The starting design is a 73-residue minibinder that lays its second and third helices, along with a loop, across a largely helical face of a hemerythrin-like domain-containing protein from Dothideomycetes.

Target sequence: MALAHNGMIRGLNSIYLQAPHIPHNDTSTQRDFLMYCECWCESMHHHHDAEEAEFFPSLEKIAAQPGLMAQNVEQHRAFTPGFEKFHEYVKSCDVKDFDGPKIQALVHDFAPPLTKHLQDEIETLKALEKYDSKEVKSAYKRHGEALDGYG

Starting binder: MTKEEKKELRAFMKFAKAFVKAKGLFPVDDDGDEDDEEDLLYWLLQAVLRKGWSVKRFKKAFKRLFKIAKKRQ

The two are predicted to dock like this:
Amino acid sequence: MALAHNGMIRGLNSIYLQAPHIPHNDTSTQRDFLMYCECWCESMHHHHDAEEAEFFPSLEKIAAQPGLMAQNVEQHRAFTPGFEKFHEYVKSCDVKDFDGPKIQALVHDFAPPLTKHLQDEIETLKALEKYDSKEVKSAYKRHGEALDGYG
Amino acid sequence: MTKEEKKELRAFMKFAKAFVKAKGLFPVDDDGDEDDEEDLLYWLLQAVLRKGWSVKRFKKAFKRLFKIAKKRQ
């Protein structure tokens, strides 16, 4: 589950790499790309919401350390302003205003704190391997089910 | 998800899997595990469902984006 962060980064890389190559005179492809970006943003929200609502509290309970994940929550706050600017742009952008280089610039604003957070979270999660592996495994399973959750 | 929606998701994931192996500015921890590409595709389709959007429409959009990305390989 911690390695699922690579999926987030691959999505981000695909947005970054493809944005300047979406033809400016192809509104259908621009709408498709904006739809793709919105889906990625929605997935990011869902993931981090599930972390703060259930996963991180479960880990703190298993470790008997309230606040164990507080730094990870603060890192969510560090990238959120830039991420929300990106999300609002892709959500509200009319295709006539589509600007691939602008999308890249918006990604640059939040990507450094996001990638730092994803790396630091992995280190925190690795440190949990010393606790009851059955309880930790159960928490990971519940988190995976929450991320899958449509119903 | 319904049984039919899960089946359609798996078929779509087989098609799109090679597309989402993007390497770029932001490094990934590549340990040879293919789950992270499948996780991304699965999450994107779940986002479509949560927003009430058409899975068929999203798959069509993804195929178009894939063709553009493939031309640049």

All structures and effects described here are computed predictions, and none has been confirmed by experiment.

In the binder's loop, F26 rests among target residues including L12, N13 and A111. Helix 2 sets L44 against the target's Y36, C39 and W40, and helix 3 brings L65 to its F33 and Y36. Salt bridges reach the target's R10, D32, E38 and E42. Edits always name binder residues.

What happens with D29I and Y42F? D29, in the loop, makes a backbone hydrogen bond to target N6, while Y42 in helix 2 only grazes target D148. Predicted affinity falls. The variant has no reliable placement, so any cause is a guess, though branched isoleucine may strain the loop.

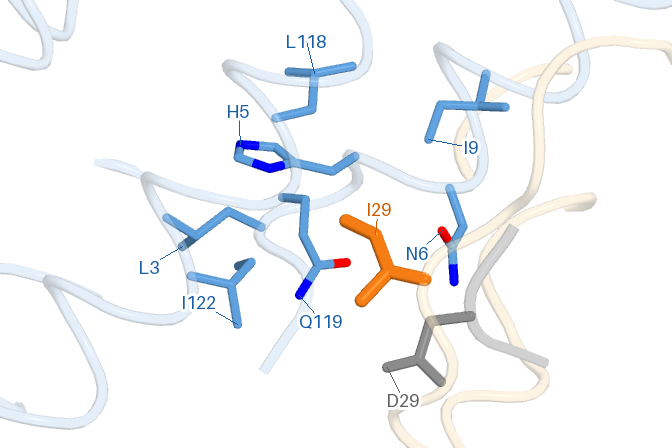
D29I near target N6 and I9, with the old side chain gray, the new one orange and target residues blue. These views use one predicted model apiece and draw its polar contacts as dashes; the text follows the consensus of the predictions, so the two can differ.

How do L40F and R72E fare? L40 in helix 2 lies against target G7, R10 and G11, and R72 in helix 3 hydrogen-bonds to target H21. The predicted effect is strongly negative, and the binding position becomes uncertain. Extra bulk against the glycines or the charge reversal could be responsible.

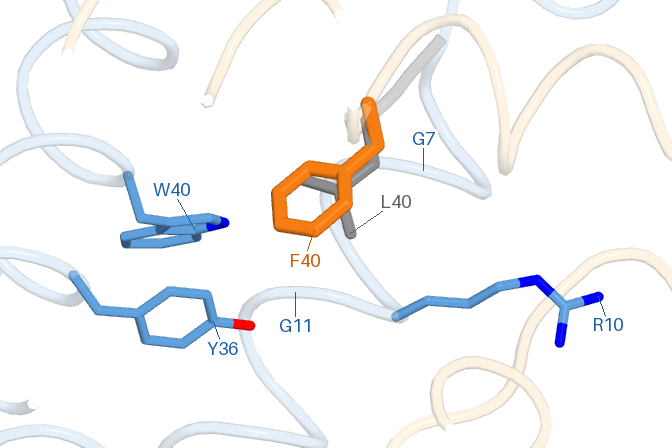
L40F among target G7, R10, G11, Y36 and W40.

Do V28I and L65I make a difference? The loop's V28 touches target N6, I9 and R10, while L65 meets target D32, F33 and Y36. This variant is predicted to bind worse, with no dependable new contacts to inspect. Both edits stay hydrophobic, suggesting that shape matters at one site or both.

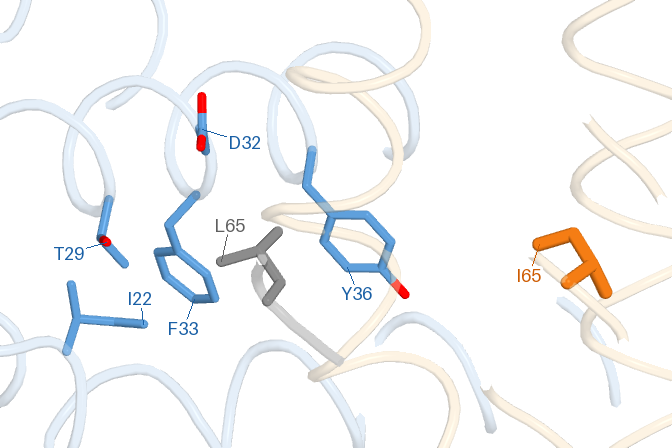
L65I, overlaid on the earlier design's pose, near target D32, F33 and Y36.

What about two aromatic rings in helix 3, L65F and R72Y? They replace the leucine beside target F33 and Y36 and the arginine bonded to target H21. The predicted effect is negative. How the variant sits is unresolved, but the rigid rings may fit less easily than the flexible originals.

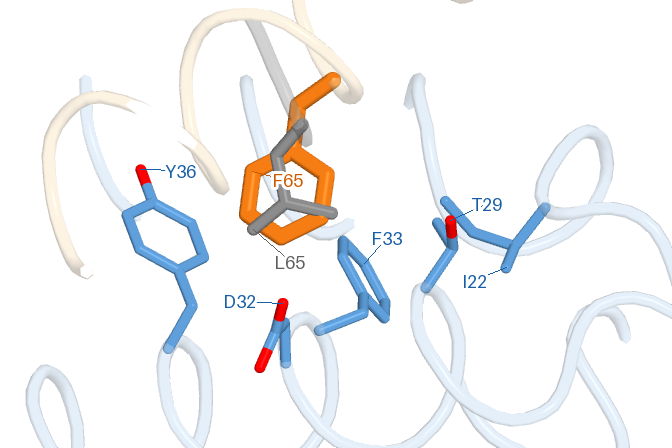
L65F beside target D32, F33 and Y36.

Where do D36Y and I68M lead? D36 in helix 2 forms a salt bridge with target R10, and I68 in helix 3 touches target T29. Predicted affinity falls. Y36 of the binder still meets target N6 and R10 but cannot pair charges. M68 adds target I22, while binder A47 loses target E42. The missing salt bridge plausibly outweighs the added packing.

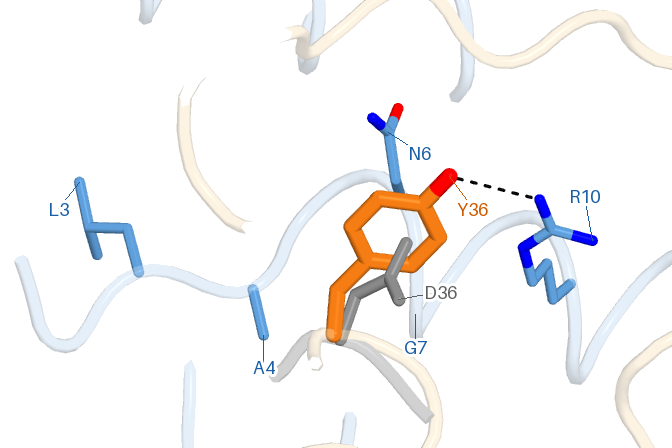
D36Y next to target N6, G7 and R10.

What follows from A47Y with K51A in helix 2? A47 sits against target C39 and E42, and K51 pairs with target E38. The variant is predicted to bind far worse and cannot be placed with confidence. Tyrosine may crowd a close approach between helices, and alanine cannot keep the salt bridge.

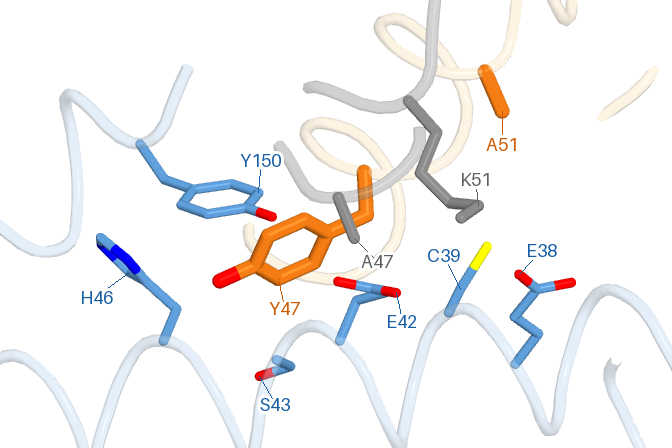
A47Y and K51A facing target E38, C39 and E42.

How does helix 3 respond to R57S and L65M? R57 bridges to target D32 and touches target M35, while L65 contacts target D32, F33 and Y36. The predicted effect is negative. Both new residues let go of D32 while keeping their other partners, and binder K51 loses its packing against target E38. A weaker hold on these acids is a likely reason.

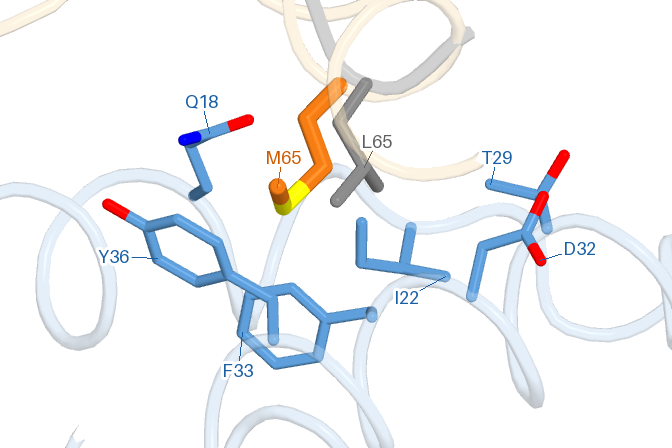
L65M with target D32, F33 and Y36.

What do G24V and D39Y do at the fringe of the interface? G24 in the loop just brushes target N13, as D39 in helix 2 does target A4. Predicted affinity falls sharply, leaving no trustworthy arrangement. Such light contacts do not explain this, although glycine may permit a turn that valine resists.

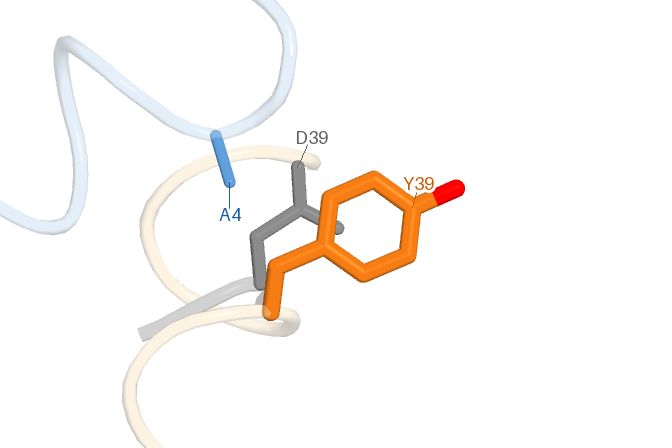
D39Y beside target A4.

And if L40F is paired with V28D? The original residues both touch target R10, with V28 also on target N6 and I9, and L40 on target G7 and G11. This pair is predicted to bind worse. The binder shifts: F40 reaches target Y36 and W40, while D28 finds no lasting partner. The loop gains contacts, including a salt bridge from D29 to target R10, but L25 leaves target Y16, and F26 loses target L12 and its hydrogen bond to target N13. Unseating the loop probably costs more than the new contacts return.

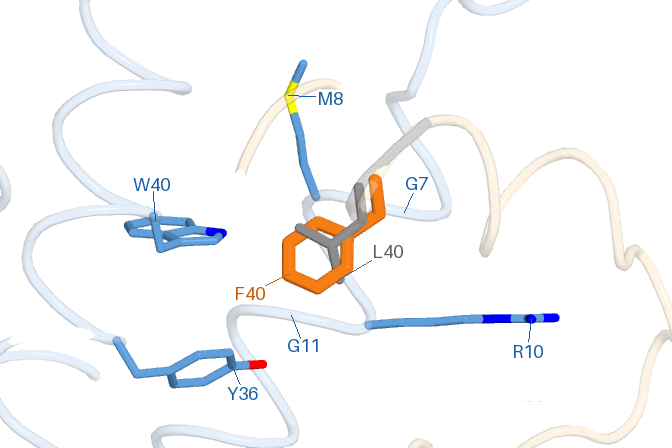
L40F near target G7, G11, Y36 and W40.

What comes of adding charges through V28E and I68K? V28 lies on target N6, I9 and R10, and I68 on target T29. The predicted effect is strongly negative, with no clear docking geometry. Despite the nearby arginine, glutamate may be a poor neighbor for target I9, though the lysine could also contribute.

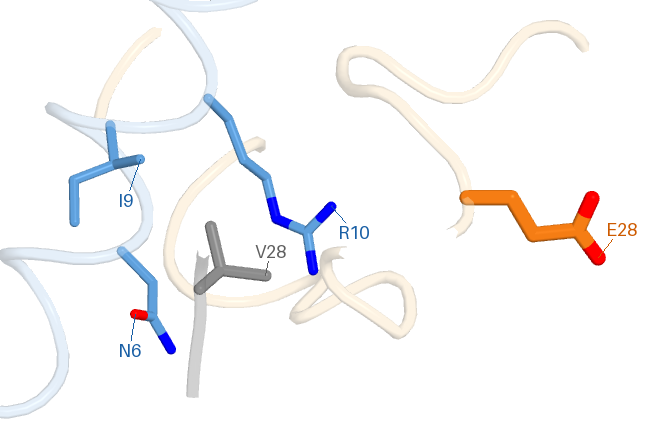
V28E, superimposed on the earlier design's pose, beside target N6, I9 and R10.

How about V28F with L49P? V28 has the same three neighbors, target N6, I9 and R10, and L49 in helix 2 touches target Y150. Predicted affinity drops steeply, and the new contacts are uncertain. Proline may disrupt the helix, so the phenylalanine cannot be judged separately.

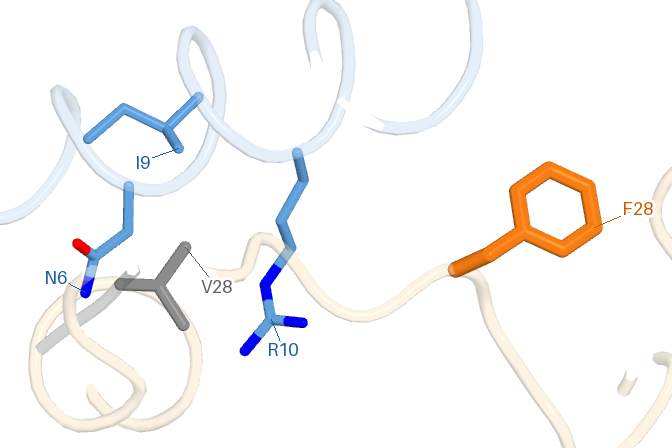
V28F, laid onto the earlier design's pose, with target N6, I9 and R10.

What is the effect of Q46H and A69T? Q46 in helix 2 rests on target D148, while A69 in helix 3 scarcely reaches target Q18. The variant is predicted to bind much worse. Without a reliable complex, contacts offer no explanation, though threonine generally suits helices less well than alanine.

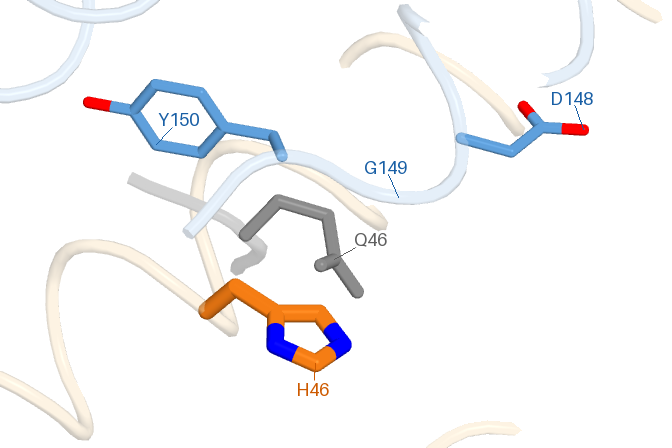
Q46H alongside target D148, G149 and Y150.

Does anything change with A22N and D36E? A22 in the loop touches target N13, and D36 meets target N6 while bridging to target R10. The predicted effect is large and negative, and the binder's position is in doubt. Glutamate preserves the charge, so its extra length or the larger, polar asparagine may be at fault. The starting sequence is still the best design so far.

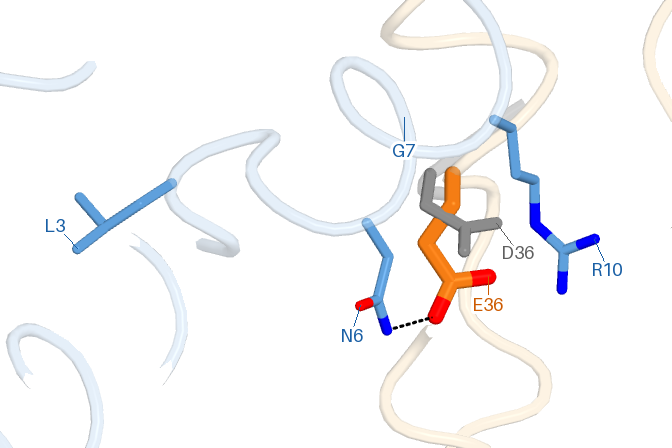
D36E close to target N6 and R10.

What do W43R and V48A bring to helix 2? W43 lies against target A4 and M8 and has a backbone hydrogen bond to target S43, while V48 skims target C39. Predicted affinity rises, and both edits carry forward in the best design so far. R43 now leans on target L147, and A48 lightly touches target M35 and C39. Some packing is lost, between F26 and target Y16 and V107, and between D36 and target R10. Arginine may suit the neighborhood of the target's acidic D148, but neither edit is tested alone.

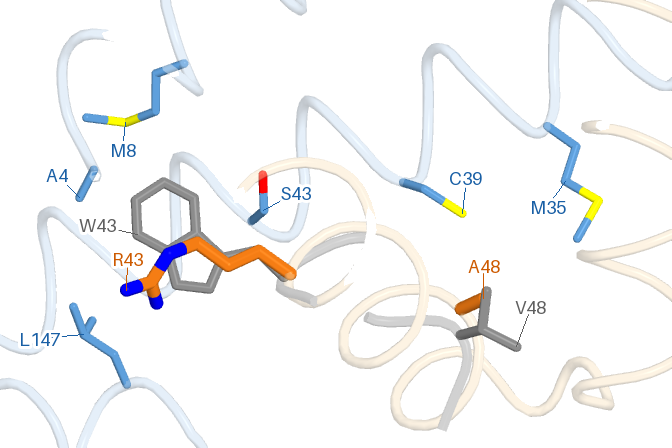
W43R and V48A with target A4, M8, M35, C39 and L147.

From this new base, how do A48M and R57N perform? A48 only brushes target M35 and C39, whereas R57 touches M35 and pairs with target D32. The variant is predicted to bind far worse and is dropped. M48 packs against target C39, but N57 has no steady partner. Binder M1, F58 and R64 also lose target Y150, M35 and T29, respectively. As with R57S, losing the salt bridge may matter, and methionine may push its neighbors aside.

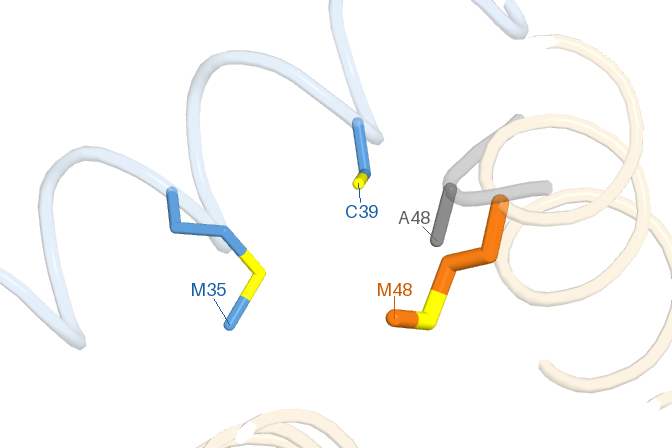
A48M facing target M35 and C39.

What if the best design so far takes E37L and I68E? E37 in helix 2 forms a salt bridge with target R10, and I68 touches target T29. The predicted effect is positive, and both edits are kept. L37 makes no stable contact with the target, but binder D33 and D36 now bridge to R10. E68 meets target P23 as well as T29, and binder F19 gains target F33, although F58 and R64 lose target M35 and T29. The benefit may come from this wider rearrangement, and it cannot be assigned to either edit.

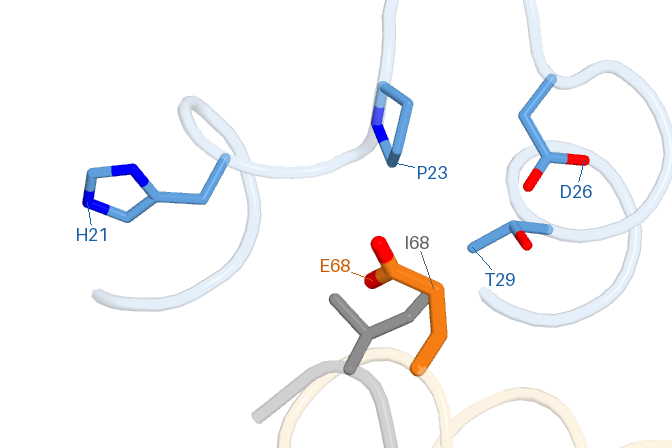
I68E among target H21, P23, D26 and T29.

The best design overall carries E37L, W43R, V48A and I68E, and is predicted to bind far better than the start, with a confidently modelled interface.

Final binder: MTKEEKKELRAFMKFAKAFVKAKGLFPVDDDGDEDDLEDLLYRLLQAALRKGWSVKRFKKAFKRLFKEAKKRQ

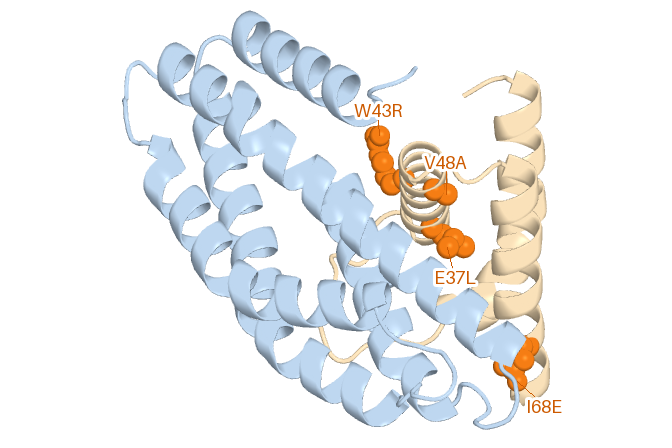
The final complex, with the target pale blue, the binder pale orange and side chains changed from the start as orange spheres.

For this target, the predictions favor a hydrophobic center bordered by matched charges. Binder F19, L44, W53, F62 and L65 cover the patch around target F33, M35, Y36 and C39. The loop holds on through aromatic F26 and compact V28, while leucine at 40 and alanine at 47 fit where the helices come close. Around them, the favored binder offers aspartates at 33 and 36 to target R10, and sets R43, R50, K51 and R64 against target D148, E42, E38 and D32, respectively. It also keeps arginine at 57, with leucine at 37, alanine at 48 and glutamate at 68.

The predictions disfavor variants that add bulk at binder positions 40, 47 or 48, replace V28, D36, R57 or L65, or put the loop's glycine or a helix's regularity at risk. Because the edits come in pairs, each of these cautions is an inference about the individual position.